The binder covers a patch of acylphosphatase built mostly from loops, with the start of a helix alongside. It is a minibinder of 66 residues, and its second and third helices face this patch. All structures and binding effects described here are computed, and none is measured.

Target: MALTRVRFRVHGTVQGVSFRAFTQKRATEYGVTGWVQNSPDGRVSPPSSMDNIDQASDTEQVEGEIQGEPDLVQKLLKDVDKGPRHAHVVKLEKSDIETQEDEQSFEIRR

Starting binder: SKSLAEYFIESYRYRLKRAKSPEELMNIYREYMRMAKKNKELRKPFIRLADLNDERFLELEEALAQ

Predicted starting complex, target first:
């Protein structure tokens, strides 16, 4: 009955294809909670601009956190790695993080 | 008297209405993403475009499923 929580980031052709809605729908079906958002273009937030950071990523990013029963979290990660029909996922990064106690839904963040 | 951000959003809404496929929306979205990369004033407006895109994208996919 222990929950697990995973931070993830997908790279590829993943924005503008309703990736967030796809993820939310699957998460809700599985009873997994968390959030998903379009990452700013990967270049928005380096604390120093360091002229090397301004190169355009060839890929877009979607990121989020997912929490639930381990098998269901893994099932959702497989869905995210495959992506919705119009997406092309080239990489999925993930790491385990500390769980949150009072999370009851999966939300799209803006 | 319209701001740059208002013109950006209004032009996007116009193109969303006329797009006929998910693929066309994908191309339009990336066009506007590139504009926002070049002009910091457009970055916050661009975040709002993602929501508009999602709404229209789902409409087009639903229409195709029928």
């Amino acid at each position: 009955m222990a929950l697990t929580r995973v931070r993830f980031r997908v790279h590829g052709t993943v924005q503008g294809v309703s990736f967030r809605a796809f993820t939310q729908k699957r998460a809700t079906e599985y009873g997994v909670t968390g959030w998903v958002q379009n990452s700013p273009d990967g270049r928005v937030s380096p604390p120093s601009s360091m002229d090397n950071i301004d190169q355009a990523s060839d890929t877009e990013q979607v990121e989020g956190e997912i929490q639930g029963e381990p098998d269901l979290v893994q099932k959702l990660l497989k869905d995210v790695d495959k992506g919705p029909r119009h997406a092309h996922v080239v990489k999925l990064e993930k790491s385990d993080i500390e769980t949150q106690e009072d999370e009851q839904s999966f939300e799209i963040r803006r | 008297s319209k701001s740059l951000a208002e013109y950006f959003i209004e032009s996007y809404r116009y193109r969303l209405k006329r797009a006929k496929s998910p693929e066309e929306l994908m191309n339009i979205y990336r066009e506007y993403m590139r504009m926002a990369k070049k002009n910091k004033e457009l970055r916050k407006p661009f975040i709002r475009l993602a929501d508009l895109n999602d709404e229209r994208f789902l409409e087009l996919e639903e229409a195709l499923a029928q």

Each candidate is compared with the parent sequence, the best design up to that point. Edited residues always belong to the binder.

The first candidate changes Asp51 to Glu. Asp51, on helix 3, forms salt bridges with the target's Arg20 and Arg110. Predicted affinity decreases sharply, and the model cannot place the binder with confidence. The charge is unchanged, so the extra methylene may be hard to fit in this arrangement.

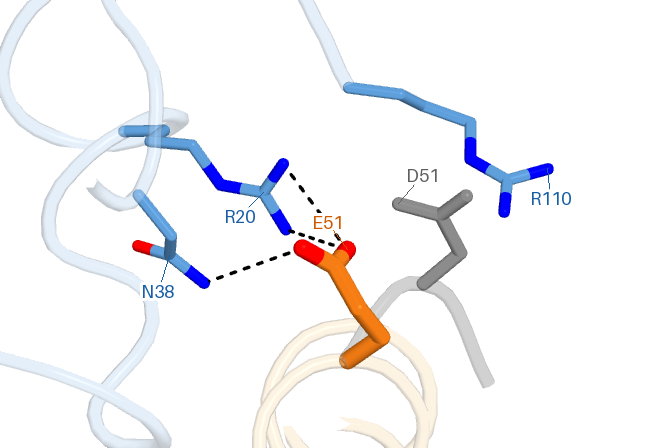
Asp51 to Glu near the target's Arg20 and Arg110, with the old side chain gray, the new one orange and target residues blue. Here and below, any dashes link polar atoms that lie close in one sampled model; the description keeps to bonds found in a majority of the models.

The next candidate pairs Asp51 to Glu with Phe57 to Leu. Phe57, also on helix 3, rests against the target's Gly16, Val17 and His86. This pair is more likely to bind, by the model, and becomes the parent sequence. The binder shifts, with Glu51 keeping the salt bridges and Leu57 lying on the target's Val17 and His86. The binder's Asp54 gains a hydrogen bond to the backbone of target Gly16. Since Glu51 alone fares badly, Leu57 makes the difference here, perhaps because a smaller side chain lets the helix resettle.

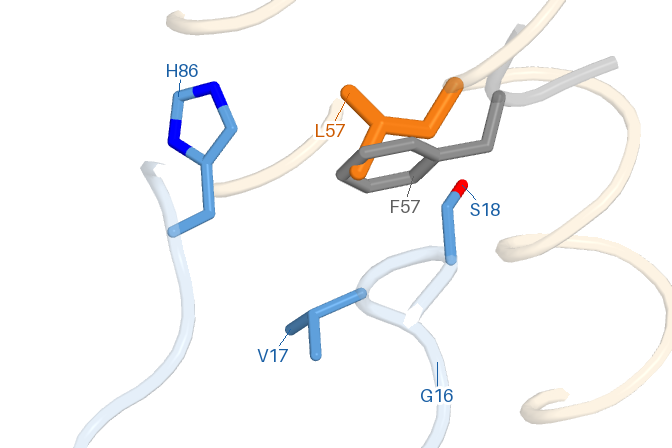
Phe57 to Leu beside the target's Gly16, Val17 and His86.

Pro22 to Gln comes together with Glu51 to Leu. Pro22, on helix 2, grazes the target's His86, while Glu51 pairs with its Arg20 and Arg110. The candidate is far less likely to bind, by the model, and has no reliable pose. Leucine cannot balance the arginines' charge, but losing the proline may also matter.

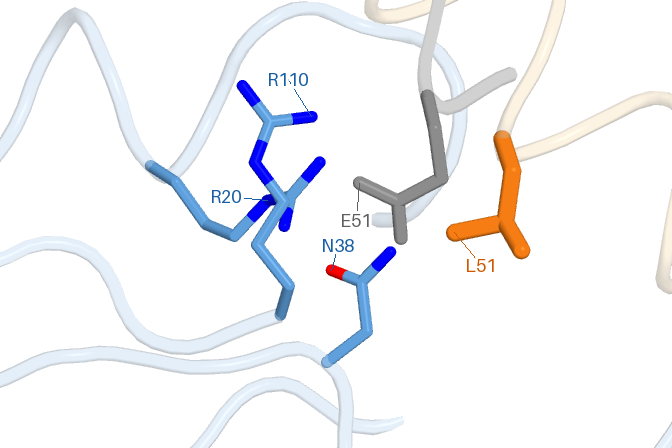
Glu51 to Leu near the target's Arg20 and Arg110.

Two edits on helix 3 follow, Ala50 to Lys and Leu57 to Phe. Ala50 sits against the target's Gln15, and Leu57 against its Val17 and His86. Predicted affinity decreases steeply, leaving the placement uncertain. This restores the Glu51 and Phe57 combination of the first candidate, so Lys50 need not be the cause.

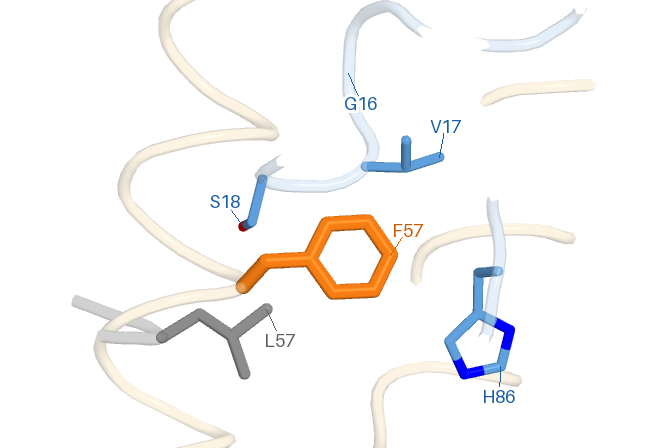
Leu57 to Phe beside the target's Val17 and His86.

Asp54 to Asn is tried with Leu58 to Met. Asp54 hydrogen-bonds to the target backbone at Gly16, Val17 and Ser18 and forms a salt bridge with its Arg20. Leu58 touches the target's Ala21. The model finds binding much less likely and settles on no clear pose. Backbone NH groups beside an arginine suit an anion, so neutralizing Asp54 is a plausible cause, although Met58 is not tested separately.

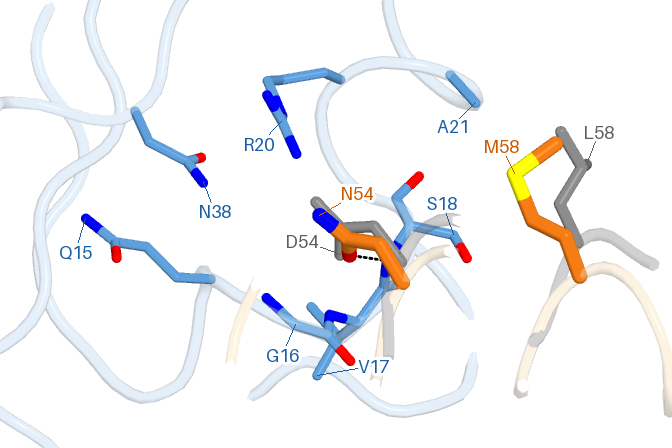
Asp54 to Asn and Leu58 to Met, with the target's Gly16, Val17, Ser18, Arg20 and Ala21.

Another candidate combines Met33 to Lys on helix 2 with Ile47 to Glu on helix 3. Met33 only brushes the target's Thr13 and Glu60, and Ile47 lies against its Asp41. Predicted affinity increases, and both edits enter the parent sequence. Lys33 forms a salt bridge with the target's Glu60, while Glu47 makes no lasting contact. The new charge pair is an appealing explanation, but either edit could contribute.

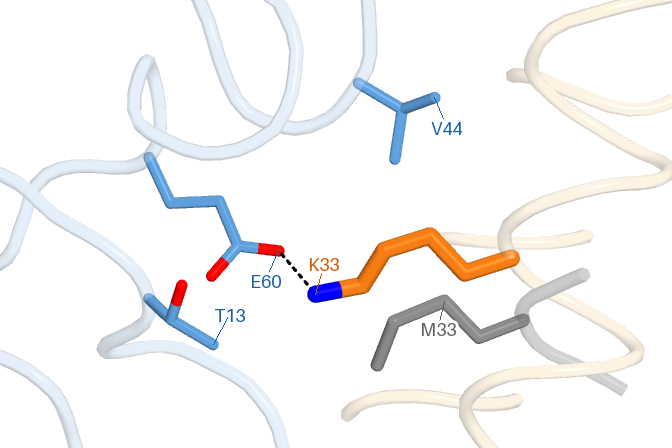
Met33 to Lys near the target's Thr13 and Glu60.

Pro22 to Tyr is a single edit to a residue that still just reaches the target's His86. A large decrease in predicted affinity follows. Tyr22 lies against the target's Arg85 and His86, but the binder's Leu57 and Glu61 lose their contacts with that histidine. The ring may displace more useful interactions, or proline may help shape the start of helix 2.

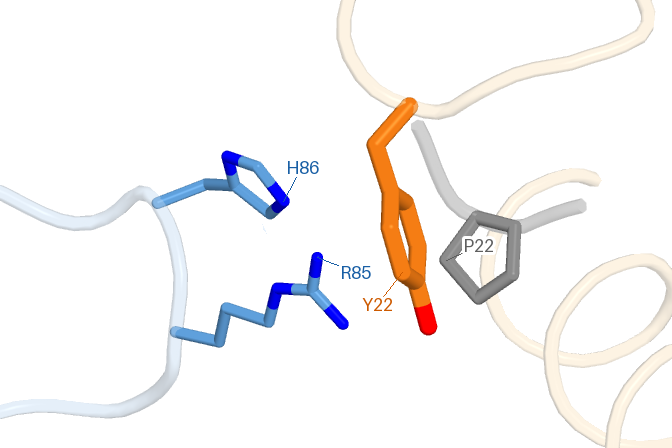
Pro22 to Tyr beside the target's Arg85 and His86.

Ala36 to Thr accompanies Leu58 to Arg. Ala36, on helix 2, has no regular contact with the target, and Leu58 leans on target Ala21. By the model, this candidate is much less likely to bind. Thr36 stays clear of the interface, and Arg58 only skims the target's Ser18 and Ala21. A positive charge near the target's Arg20 may be unwelcome, and threonine also suits a helix less well than alanine.

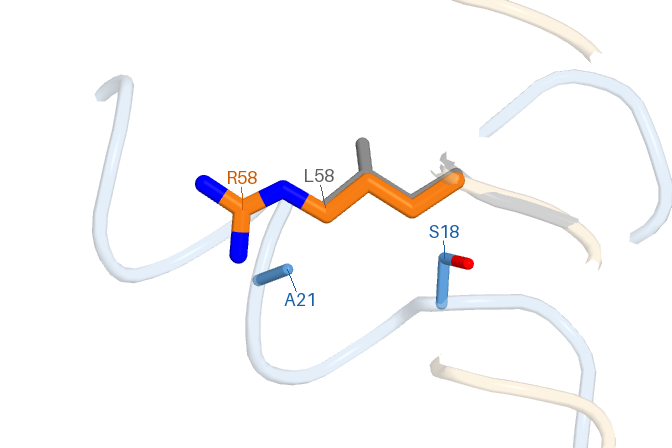
Leu58 to Arg near the target's Ser18 and Ala21.

Leu57 to Glu puts a charge where leucine covers the target's Val17 and His86. The candidate is more likely to bind, by the model, and becomes the parent sequence. The binder moves, and Glu57 hydrogen-bonds to the target backbone at Val17 and Ser18 while forming a salt bridge with its Arg20. Glu57 thus takes over much of the earlier role of Asp54, which supports the idea that this loop favors a carboxylate. The binder's Glu51 gives up its salt bridges, while its Met26, Lys37 and Ala50 gain contacts with the target's Val17, Ser57 and Arg43, respectively.

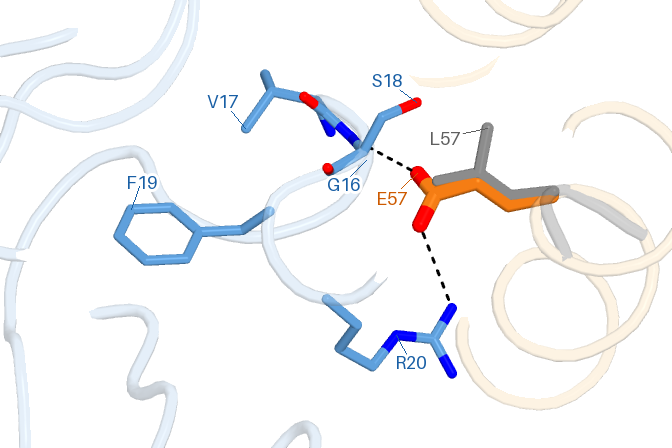
Leu57 to Glu at the target's Gly16 to Arg20, with the old binder laid onto the new pose.

Phe46 to Trp and Glu51 to Trp are made together on helix 3. Phe46 rests on the target's Val44, and Glu51 now has only a glancing contact with its Arg43. Predicted affinity decreases. The tryptophans touch the same target residues as their predecessors, and the binder's Lys37 loses its hydrogen bond to target Ser57. The added bulk seems to gain little, though the cost cannot be assigned to one edit.

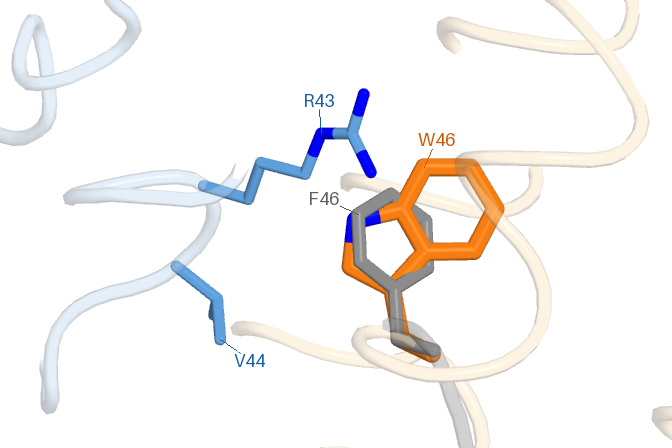
Phe46 to Trp beside the target's Arg43 and Val44.

Phe46 to Arg, on its own, replaces the ring that lies on the target's Val44. Here the decrease in predicted affinity is large. Arg46 hardly reaches the target's Ser45. The binder's Arg43 also loses target Val44, and its Lys37 and Asp54 lose hydrogen bonds. A nonpolar side chain probably helps seat this end of the helix on the valine.

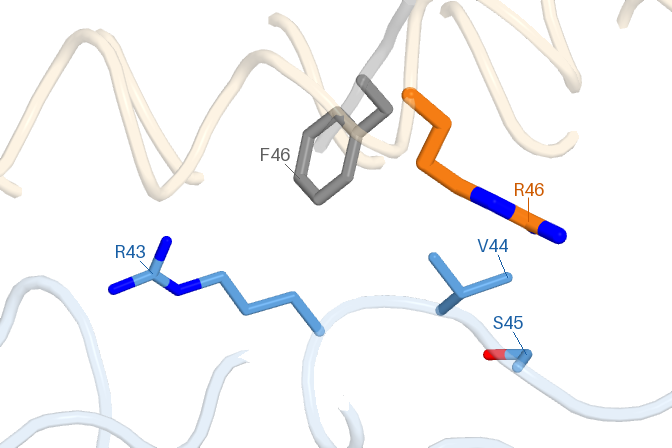
Phe46 to Arg near the target's Arg43, Val44 and Ser45.

Asp54 to Tyr is combined with Glu57 to Met. Asp54 now hydrogen-bonds to the target's Arg20 and Asn38 and forms a salt bridge with its Arg43. Glu57 engages the loop backbone and target Arg20. Binding becomes far less likely, by the model, and no dependable pose emerges. Removing both carboxylates presumably leaves this positive patch without partners, though their separate shares are unknown.

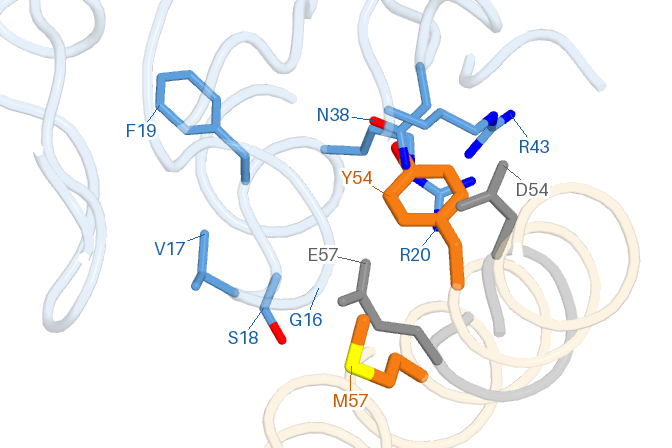
Asp54 to Tyr and Glu57 to Met laid onto the parent's pose, with the target's Val17, Ser18, Arg20, Asn38 and Arg43.

On helix 2, Arg30 to His comes with Lys37 to Gln. Arg30 hydrogen-bonds to the backbone of target His86. Lys37 lies on the target's Pro47 and Ile53, hydrogen-bonds to its Ser57 and pairs with its Asp58. Predicted affinity is about level, and the parent sequence stays. Both new residues make only light contacts, while the binder's Ala36 gains target Val44. The lost bonds may be exposed to water and contribute little, or the changes may offset each other.

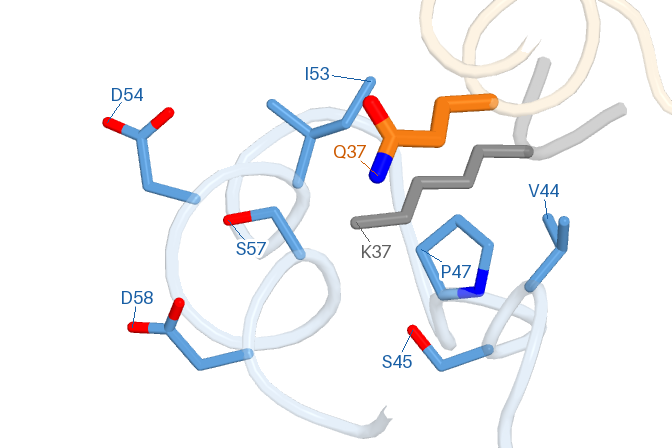
Lys37 to Gln near the target's Pro47, Ile53, Ser57 and Asp58.

Asn53 to Tyr enlarges a helix 3 residue that just meets the target's Gly16. This candidate is far less likely to bind, by the model, and its position is unresolved. The helix passes close to the loop here, so there may be no room for a ring.

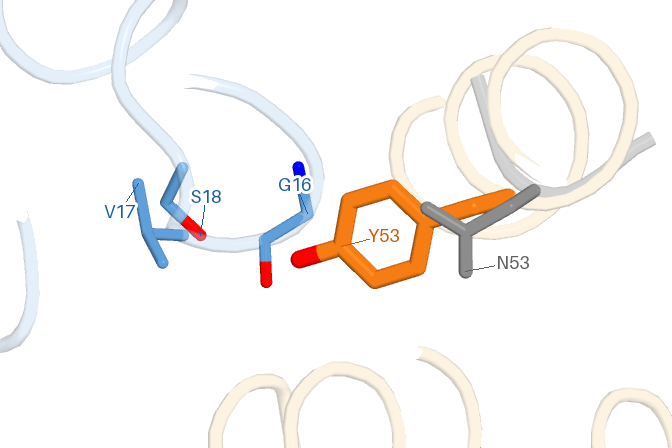
Asn53 to Tyr laid onto the parent's pose, beside the target's Gly16, Val17 and Ser18.

Arg34 to Leu is paired with Glu55 to Gln. Arg34 lies along the target's Ile53, and Glu55 forms a salt bridge with its Arg110. Predicted affinity is essentially unchanged, and neither edit is kept. Leu34 still covers the isoleucine, and Gln55 hydrogen-bonds to the arginine. Each preserves a contact without the charge, which may explain the tolerance.

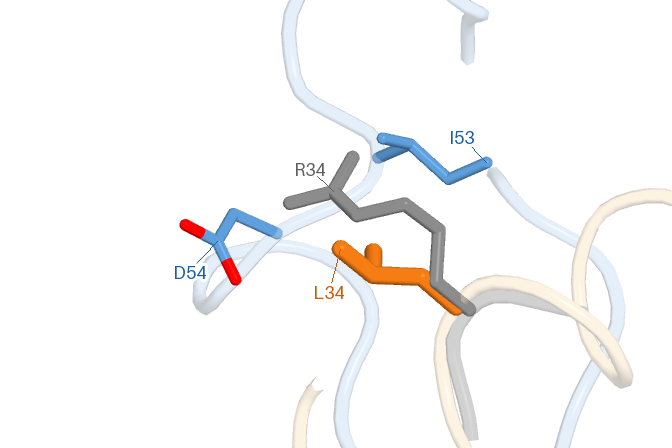
Arg34 to Leu beside the target's Ile53 and Asp54.

Glu23 to Leu is tried with Asp54 to Glu. Glu23, on helix 2, lightly touches the target's His86, while Asp54 sits among its Arg20, Asn38 and Arg43. Predicted affinity decreases greatly, and the pose is no longer trustworthy. Glutamate keeps the charge but may be too long for this site, although Leu23 could share the blame.

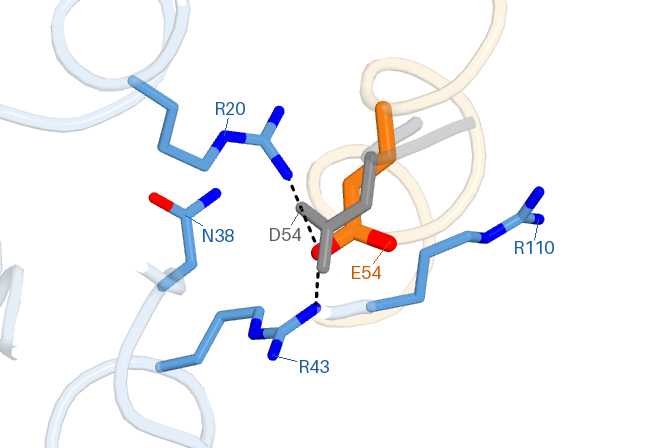
Asp54 to Glu among the target's Arg20, Asn38, Arg43 and Arg110.

The best design is the candidate that introduces Glu57. It differs from the start by Met33 to Lys, Ile47 to Glu, Asp51 to Glu and Phe57 to Glu. Its predicted affinity is far higher, and its interface is modelled with confidence.

Final binder: SKSLAEYFIESYRYRLKRAKSPEELMNIYREYKRMAKKNKELRKPFERLAELNDERELELEEALAQ

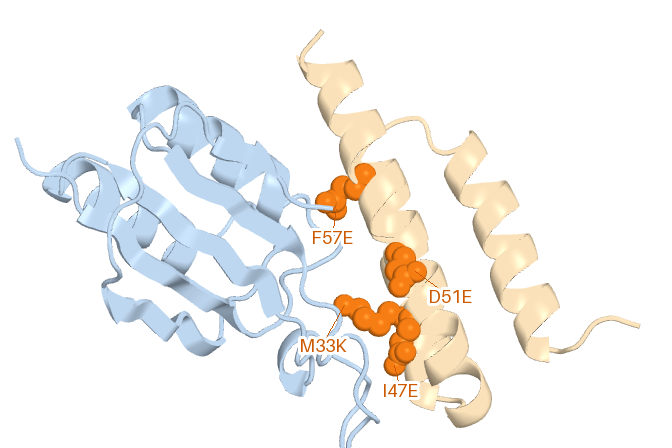
The final complex, with the target pale blue, the binder pale orange and side chains that differ from the start as orange spheres.

The predictions favor an acidic face on helix 3. Glu57 meets the target's loop backbone and Arg20, Asp54 meets its Asn38 and Arg43, and Glu61 meets its Ser18 and Lys25. Nonpolar contacts flank this center, with Phe46 on target Val44, Leu58 on target Arg20 and Ile108, and Met26 on target Val17 and His86. On helix 2, Lys33 complements the target's Asp58 and Glu60. Binder positions 30, 34, 37 and 55 appear more forgiving, at least in the pairs tried.

The predictions argue against tyrosine at binder positions 22 and 53 and arginine at 46. They also favor keeping Asp54 and Leu58, with the caveat that every replacement of either comes alongside another edit.